The target was a PemK/MazF family toxin from a type II toxin-antitoxin system of Acidobacteriota, with this sequence: MKSSESPRRGEIWHANTGGKRHSVVIISLDARNTSERVTSVLAVPFGSYGSPGPTSKRMEPGETGLPQASFPKAHFISVIEKKDLVERLPRRLSQSQMRELVAMVNRAIDPDAPYDDK

The starting binder was a nanobody (VHH) of 121 residues: QVQLQESGGGLVQPGGSLRLSCAASGFTSTNIISYWVRQAPEKGLEWVSTISRDSSKIYYADSVKGRFTVSRDNAKNTLYLQMNSLKPEDAAQYYCAKMVPLSDDSFEEYRGQGTQVTVSS

Computed backbone of the complex, before any changes:
């Protein structure tokens, strides 16, 4: 990926893996995103279906620039190869939207959860 | 095969109006999201407006609310965008698009060749 087209934190992209498109938001730090040595980013995919809850929130087209209401799926945080990011959308999440998204990721992995040793 | 064909673009003065049309054929799915996107030179693809199959869910980007109206005629399999009070920043290639969501949260997207809208005095 050319440096001028490197992904940036908070950007929304269409990714293409196996001939299928996904909408994702980049959550990794820009040091990783712009590195020439690292070939991947961390991202949260959007789904078309879902319910609001501790790890998901309905986001409207006006918030994301996606053509329909979408649900970021914090449990599905994943590594995406930079070469599979095929189309940058013009909308970028605000800092407050990113804080809320990261909070959902934290709830999905809960850094304070006890081990359940029954 | 799936086809989308836009028409109705052209040159218009600021404050003017245009009506874009999009003829669709070859779609067999009933779960289709229809929308308009636009792209100005050296810019990303900007979502403009969405309409559901029964026209019960309609959305607009903040930049076009109150000026643009999306509609559809299902008998003609045609999507429309009425653009009023056009501004220079509305100048772009306008694409009609359809999204077919899949069960694994991926989607198929279909996009026409686009129609050019130019706004100048």
């Amino acid at each position: 990926m050319k440096s001028s087209e490197s992904p940036r934190r908070g950007e929304i992209w269409h990714a293409n893996t196996g001939g299928k498109r996904h909408s994702v938001v980049i959550i990794s730090l820009d040091a990783r995103n712009t590195s020439e040595r690292v070939t991947s980013v961390l991202a949260v995919p959007f789904g078309s279906y879902g319910s609001p809850g501790p790890t998901s929130k309905r986001m409207e087209p006006g918030e994301t620039g996606l053509p329909q209401a979408s649900f970021p799926k914090a449990h599905f945080i994943s590594v995406i190869e930079k070469k599979d990011l095929v189309e940058r959308l013009p909308r970028r999440l605000s800092q407050s939207q990113m804080r809320e998204l990261v909070a959902m990721v934290n709830r999905a992995i809960d850094p304070d959860a006890p081990y359940d040793d029954k | 095969q799936v086809q989308l064909q836009e028409s109705g673009g052209g040159l218009v003065q600021p404050g003017g109006s245009l009506r874009l049309s999009c003829a669709a054929s070859g779609f067999t799915s009933t779960n289709i999201i229809s929308y308009w996107v636009r792209q100005a030179p050296e810019k990303g693809l900007e979502w403009v407006s969405t309409i559901s199959r029964d026209s019960s869910k309609i959305y607009y980007a903040d930049s076009v609310k109150g000026r643009f109206t999306v509609s559809r005629d299902n008998a003609k399999n045609t999507l429309y965008l009425q653009m009023n009070s056009l501004k220079p920043e509305d100048a772009a290639q306008y694409y009609c698009a359809k999204m077919v969501p899949l069960s694994d949260d991926s989607f198929e997207e279909y996009r026409g060749q686009g129609t050019q809208v130019t706004v100048s005095s």

Every structure and binding verdict here came from computation, with no experimental data behind it. Residues are numbered sequentially along each chain, not by an antibody scheme, and belong to the binder unless identified as the target's.

In the starting model, Tyr35, Trp47, Thr50 and Met99 gathered around Pro67 in a target loop, while Trp47 and Tyr59 met the target's helical Pro61. CDR3, the third of the binder's variable loops, lay along a target strand, with Phe107 against target His14, Arg21 and His22. Asn31 hydrogen-bonded to target Tyr49. Salt bridges joined Asp104, Asp105 and Arg111 to target Lys20, Lys73 and Glu87, respectively.

Each variant was made from the best design so far, called the baseline, and compared with it.

## Variant 1: S106A and E108D

For the S106A and E108D variant, the interface with the target was predicted to bind better. In CDR3, Ser106 had rested against target Lys20 and His22, and alanine kept only the Lys20 contact. Position 108 made no lasting contact with either acid.

The larger change was nearby: Asp104 gave up its salt bridge to target Lys20 and formed hydrogen bonds with the backbone of target Ser48 and Tyr49. This suggests that CDR3 settled differently, although neither edit could be credited alone. Both entered the baseline.

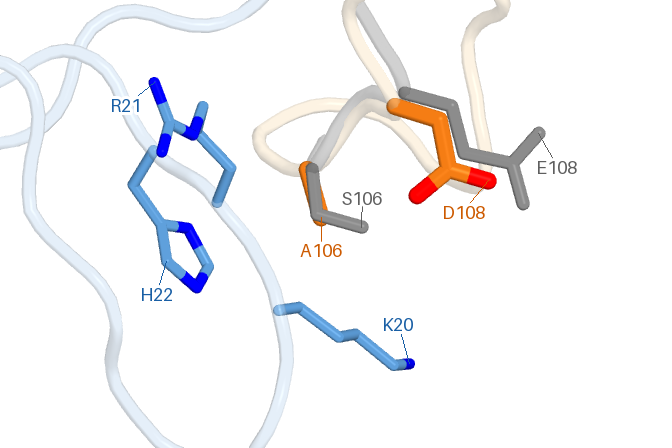
S106A and E108D are shown with target Lys20, Arg21 and His22, with old side chains in gray, new ones in orange and target residues in blue. Throughout, dashed lines are the polar contacts of just the one model drawn; the text counts only contacts that most of the models share.

## Variant 2: Y35M and D105Q

The Y35M and D105Q variant was predicted to lose a great deal of affinity and was dropped. Tyr35 in CDR1 had lain against target Pro67, while Asp105 in CDR3 had touched target Phe76 and hydrogen-bonded through its backbone to target His22. The edited binder could not be placed reliably on the target, so there were no new contacts to show which edit mattered more.

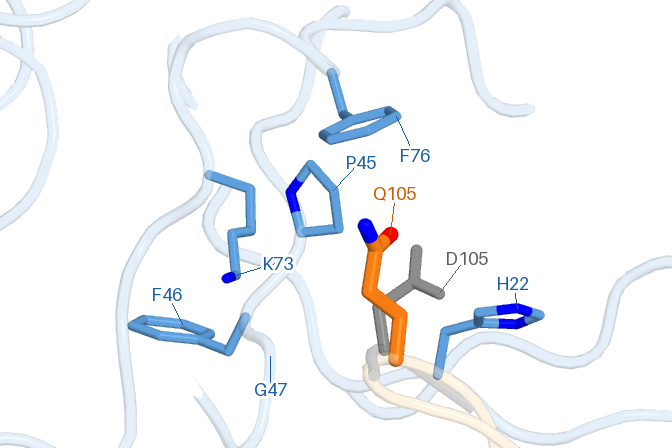
D105Q is shown with target His22, Pro45, Phe46, Gly47, Lys73 and Phe76.

## Variant 3: D105G

The modelled affinity conferred by D105G trailed that of the baseline by a wide margin, and aspartate stayed. Glycine only grazed target His22, Phe46 and Gly47, and neighboring Asp104 lost its hydrogen bonds to target Ser48 and Tyr49. Glycine removes the side chain and frees the backbone, so it may have loosened this whole stretch of CDR3.

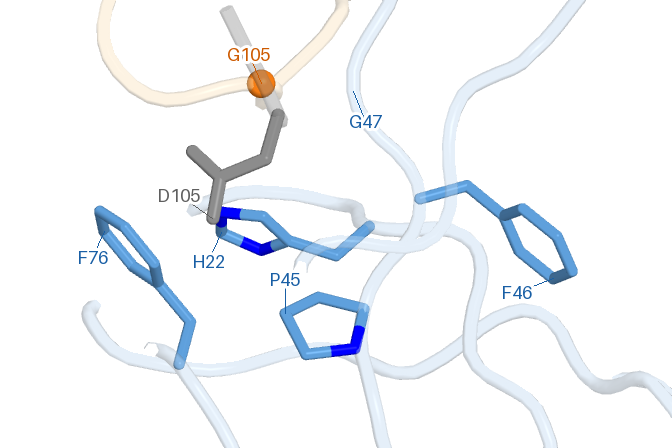
D105G is shown with target His22, Pro45, Phe46, Gly47 and Phe76.

## Variant 4: P101L

The P101L variant showed better predicted binding and became the baseline. Pro101 in CDR3 had brushed target Tyr49, and leucine reached target Ser48, Tyr49 and Gln68, all just as lightly. Such faint contacts do not explain the gain well. A longer nonpolar side chain or release from proline's backbone constraint might have helped.

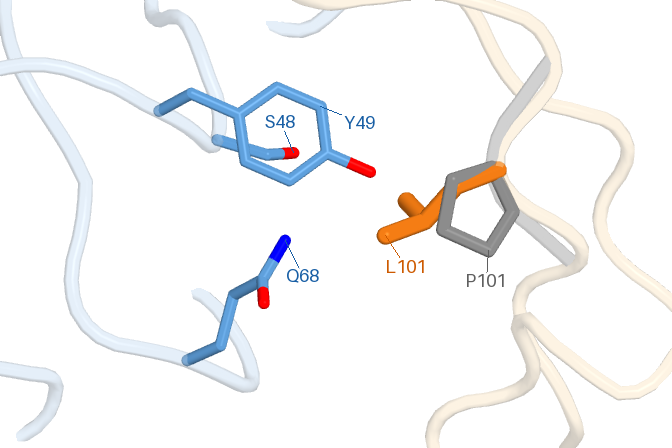
P101L is shown with target Ser48, Tyr49 and Gln68.

## Variant 5: N31T and Y59H

With N31T and Y59H, the interface was computed to bind far worse, and neither edit was kept. Asn31 in CDR1 had by now only a glancing contact with target Tyr49, and threonine held no steady contact. In CDR2, histidine still lay against target Pro61, as Tyr59 had. Its smaller, more polar ring may have covered the proline less well, but the contacts explained neither the size of the loss nor which edit caused it.

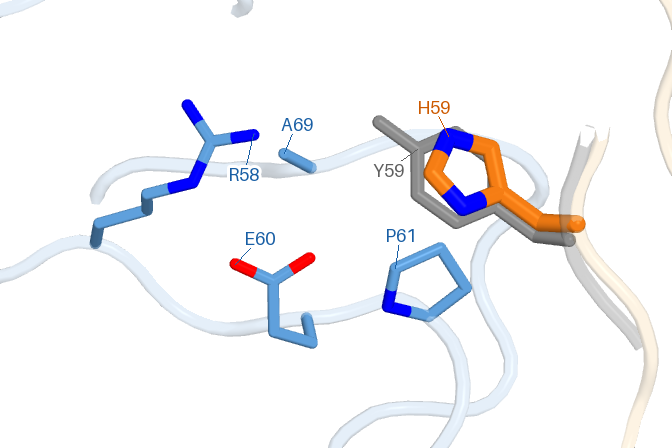
Y59H is shown with target Arg58, Glu60, Pro61 and Ala69.

## Variant 6: D104L and A106F

The D104L and A106F variant was expected to lose much of its affinity and was set aside. Asp104 had fitted against target Gly47 and Tyr49, hydrogen-bonded to target Ser48 and Tyr49, and formed a salt bridge with target Lys73. Ala106 had touched target Lys20.

No dependable model of the new complex emerged. Leucine offers neither charge nor side-chain hydrogen bonds, and phenylalanine needs much more room than alanine, so either edit could have been responsible.

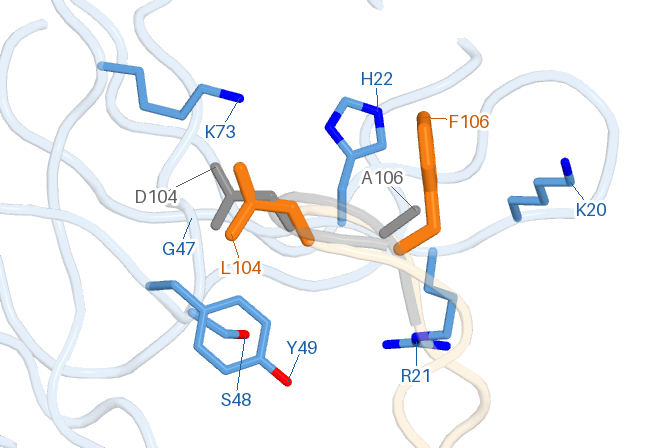
D104L and A106F are shown with target Lys20, Arg21, His22, Gly47, Ser48, Tyr49 and Lys73.

## Variant 7: Y35W

The predicted affinity with Y35W fell far below that of the baseline, so tyrosine remained. Tyr35 had packed against target Pro67, whereas the tryptophan variant had no well-defined placement. Several binder side chains shared that proline, and the larger double ring probably did not fit among them.

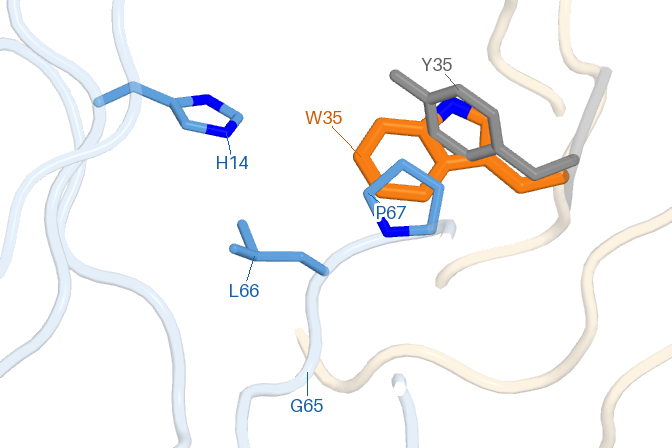
Y35W is shown with target His14, Gly65, Leu66 and Pro67.

## Variant 8: D105E

The D105E variant showed essentially unchanged binding in the prediction and was not adopted. The backbone hydrogen bond from position 105 to target His22 gave way to packing against target Phe76, and Ala106 picked up contact with target His22. The longer acid appeared to trade one interaction for others of similar worth.

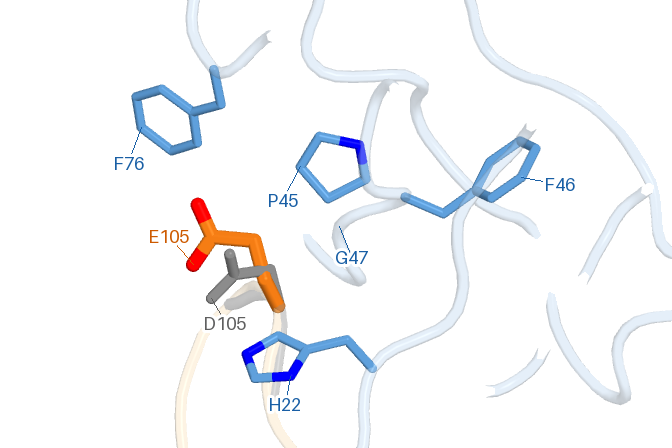
D105E is shown with target His22, Pro45, Phe46, Gly47 and Phe76.

## Variant 9: D104F

For the D104F variant, the interface was predicted to bind far worse, and the baseline stood. The binder's position on the target became uncertain. Phenylalanine cannot reproduce aspartate's side-chain hydrogen bonds to the backbone of target Ser48 and Tyr49, or its salt bridge to target Lys73. This single edit suggested that the target loop needed a small polar partner.

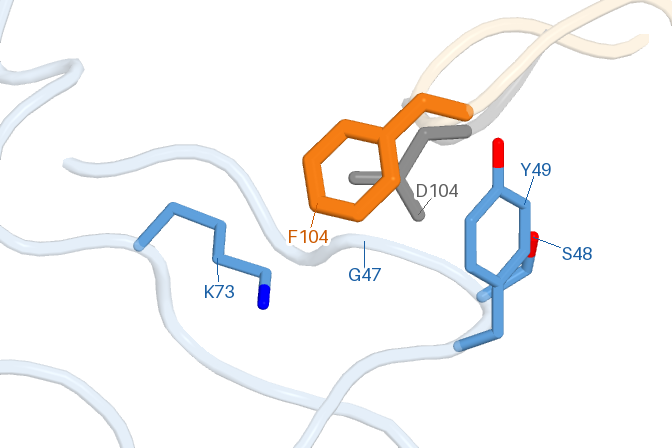
D104F is shown with target Gly47, Ser48, Tyr49 and Lys73.

## Variant 10: T50L and Y59R

The T50L and Y59R variant was computed to lose affinity heavily, and both CDR2 edits were discarded. Thr50 had touched target Pro67 and hydrogen-bonded to its backbone, while Tyr59 had covered target Pro61. No reliable arrangement was found afterward. Leucine removed a hydrogen-bonding hydroxyl, and arginine replaced a flat ring with a flexible, charged chain. Either could have done the harm.

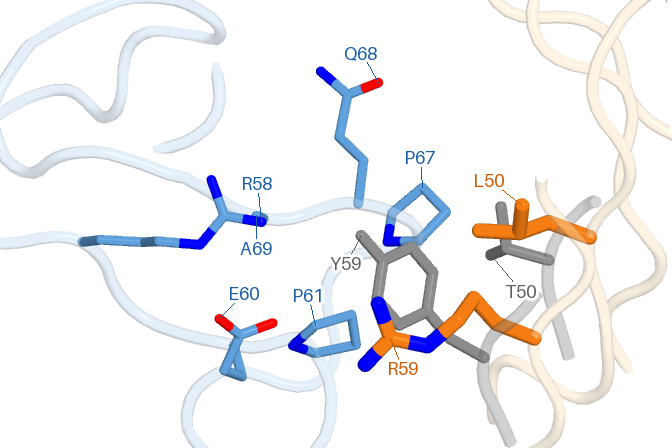
T50L and Y59R are shown with target Arg58, Glu60, Pro61, Pro67, Gln68 and Ala69.

## Variant 11: D105T

The predicted affinity conferred by D105T exceeded that of the baseline, and the edit was carried forward. Asp105 had made a backbone hydrogen bond to target His22. Threonine instead nestled against target Pro45 and Phe76, while Ala106 gained contact with target His22.

Threonine's methyl group plausibly suited those nonpolar rings better than either acid did. Its branched side chain may also have steadied the backbone, which would fit the poor result with glycine.

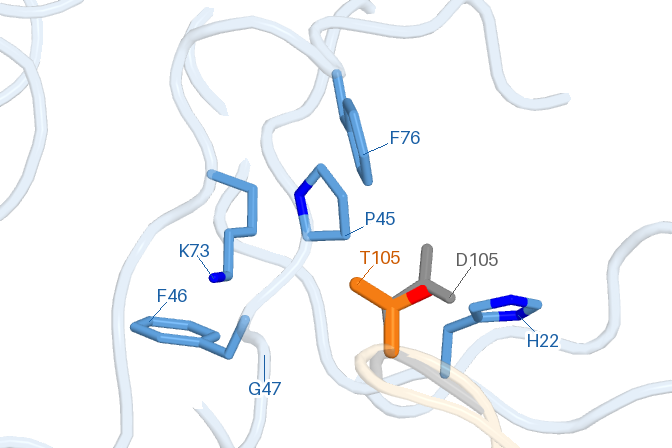
D105T is shown with target His22, Pro45, Phe46, Gly47, Lys73 and Phe76.

## Variant 12: Y35M

The Y35M variant showed poorer modelled binding and was not kept. Methionine still touched target Pro67, but Asp104 lost one backbone hydrogen bond to target Ser48. Aromatic rings stack well against proline, and a flexible chain was probably a weaker substitute. Together with Y35W, this pointed to a preference for a ring of tyrosine's size.

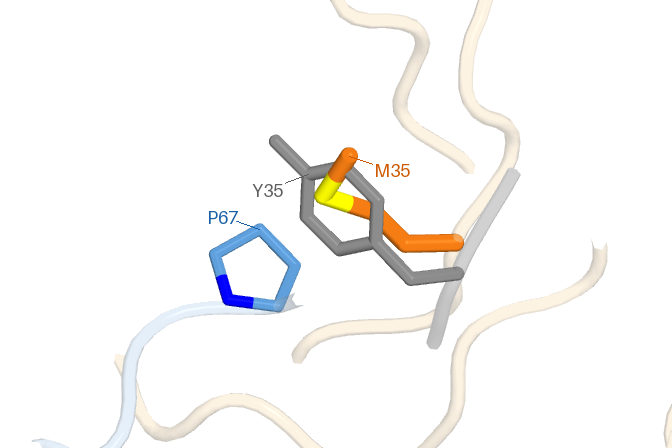
Y35M is shown with target Pro67.

## Variant 13: T105N and F107Q

With T105N and F107Q, the interface was expected to bind far worse, so the baseline was retained. Asn105 recovered the backbone hydrogen bond to target His22 but lost threonine's packing against target Pro45 and Phe76. Gln107 kept the backbone pairing with target Arg21 and added a hydrogen bond to target Ser23, but lost phenylalanine's packing against target His14, Arg21 and His22. The new hydrogen bonds apparently could not repay the packing lost across the two positions.

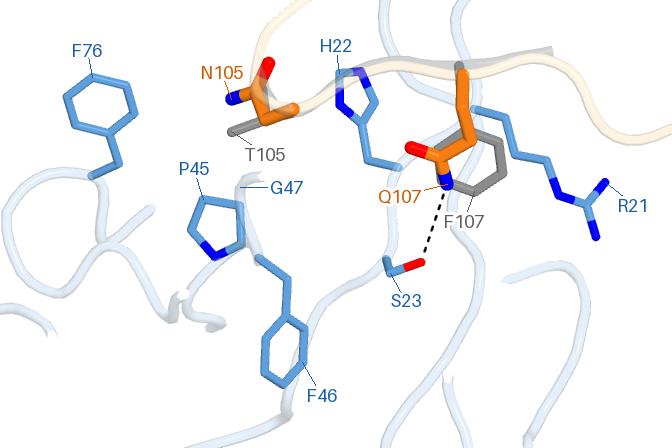
T105N and F107Q are shown with target Arg21, His22, Ser23, Pro45, Phe46, Gly47 and Phe76.

## Variant 14: N31R and F107M

The N31R and F107M variant was predicted to lose affinity and went no further. Arg31 formed a hydrogen bond to target Tyr49, which asparagine had only skimmed. Met107 preserved the contacts with target Arg21 and His22 but not His14, and Ile33 lost contact with target Gln68. The missing aromatic ring was a plausible cause, though the arginine could also have contributed.

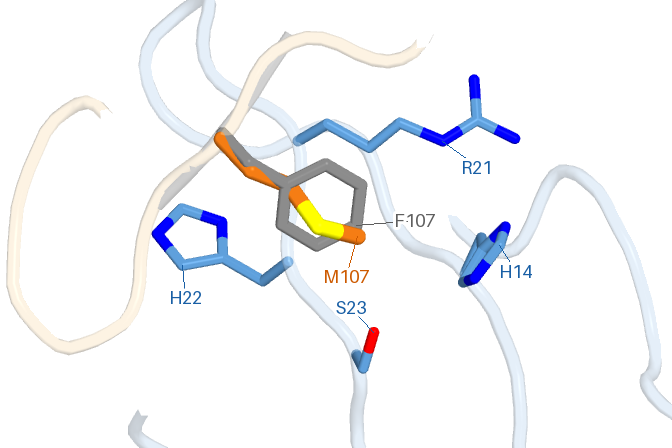
F107M is shown with target His14, Arg21, His22 and Ser23.

## Variant 15: D104Y

The computed affinity conferred by D104Y lagged far behind that of the baseline, and aspartate was retained. Tyrosine kept the backbone pairing with target Ser48 and still leaned on target Tyr49, but the other hydrogen bonds and the salt bridge to target Lys73 disappeared. As with D104F, the likely lesson was that a large ring could not replace a compact carboxylate.

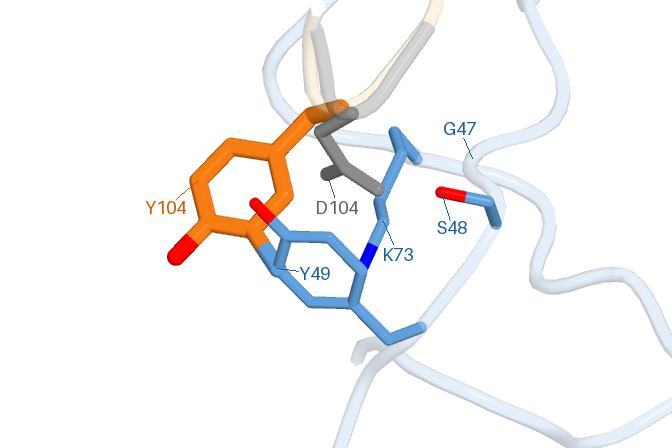
D104Y is shown with target Gly47, Ser48, Tyr49 and Lys73.

## Variant 16: F107S

The F107S variant showed poorer predicted binding and was dropped. Serine maintained the backbone pairing with target Arg21 and added another hydrogen bond to it, but the ring's packing against target His14, Arg21 and His22 was gone. That backbone pairing survived every replacement at position 107, so phenylalanine's advantage probably lay in its broad side-chain contact.

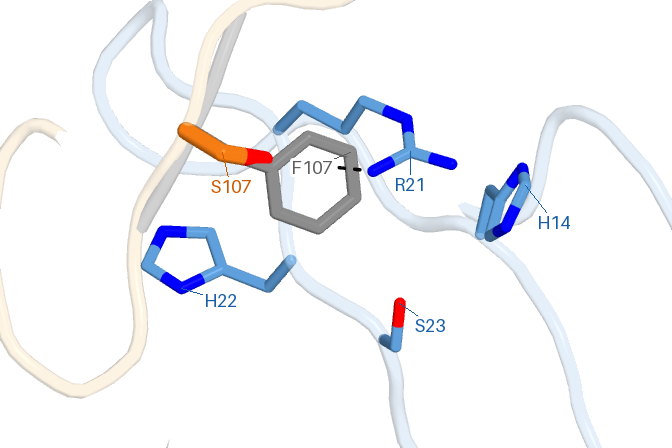
F107S is shown with target His14, Arg21, His22 and Ser23.

## Variant 17: A106S

For the A106S variant, the interface was modelled to bind about the same, and alanine stayed. Both small residues rested against target Lys20 and His22, so the hydroxyl seemed to matter little. This reversal hinted that the gain in variant 1 owed something to E108D, but CDR3 had changed since then, and E108D was never tested alone.

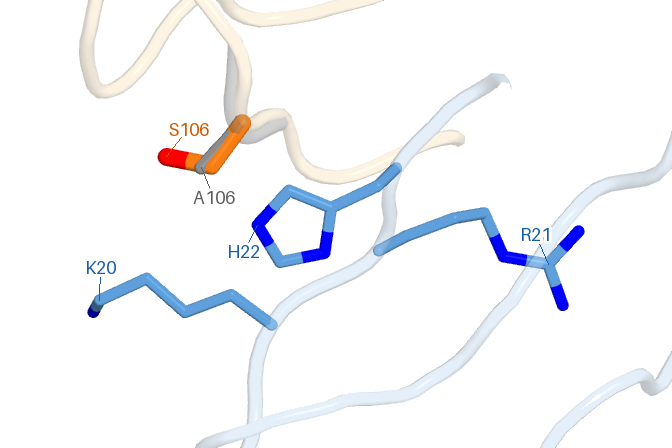
A106S is shown with target Lys20, Arg21 and His22.

## Variant 18: I33L

The I33L variant was predicted to keep roughly the affinity of the baseline and was not adopted. Isoleucine and leucine at this CDR1 position both lay against target Gln68. The contact apparently tolerated different branching in a nonpolar side chain of the same size.

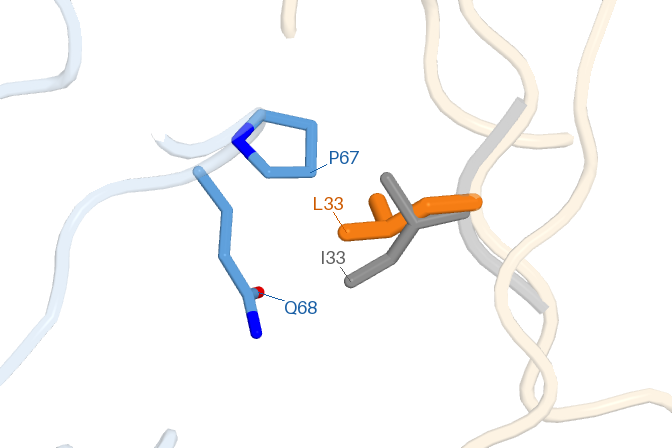
I33L is shown with target Pro67 and Gln68.

## The resulting design

The best design was variant 11, which carried P101L, D105T, S106A and E108D, all in CDR3, and was predicted to bind far better than the starting nanobody.

Its sequence was: QVQLQESGGGLVQPGGSLRLSCAASGFTSTNIISYWVRQAPEKGLEWVSTISRDSSKIYYADSVKGRFTVSRDNAKNTLYLQMNSLKPEDAAQYYCAKMVLLSDTAFDEYRGQGTQVTVSS

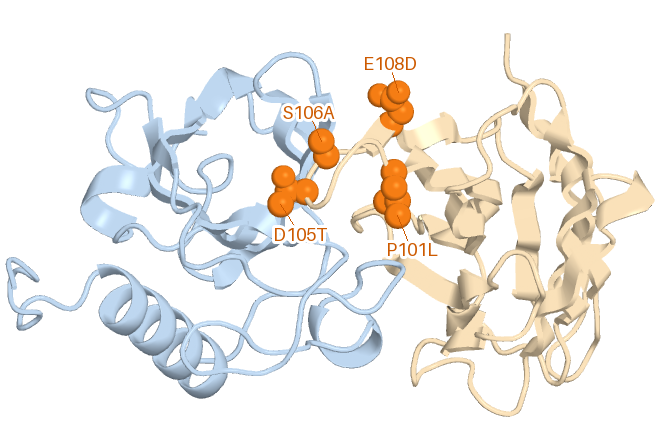
The whole final complex is shown with the target in pale blue, the binder in pale orange and the side chains that differ from the start as orange spheres.

## What this target wants from a binder

The predictions favored a CDR3 with distinct chemistry at neighboring positions. Aspartate at 104 supplied hydrogen bonds to the backbone of target Ser48 and Tyr49 and a salt bridge to target Lys73. Threonine at 105 offered a compact, partly nonpolar surface to target Pro45 and Phe76. Position 106 accepted either alanine or serine, and phenylalanine at 107 spread its ring across target His14, Arg21 and His22. Leucine was preferred to proline at 101, for reasons the contacts left unclear.

Around target Pro61 and Pro67, the predictions favored keeping Tyr35 and, on the weaker evidence of paired edits, Thr50 and Tyr59. Trp47 and Met99 also held this patch, and Arg111 paired with target Glu87, but their importance went untested.

The predictions argued against bulky rings at 104, glycine at 105, tryptophan or methionine at 35, and giving up the aromatic packing at 107 for an extra hydrogen bond.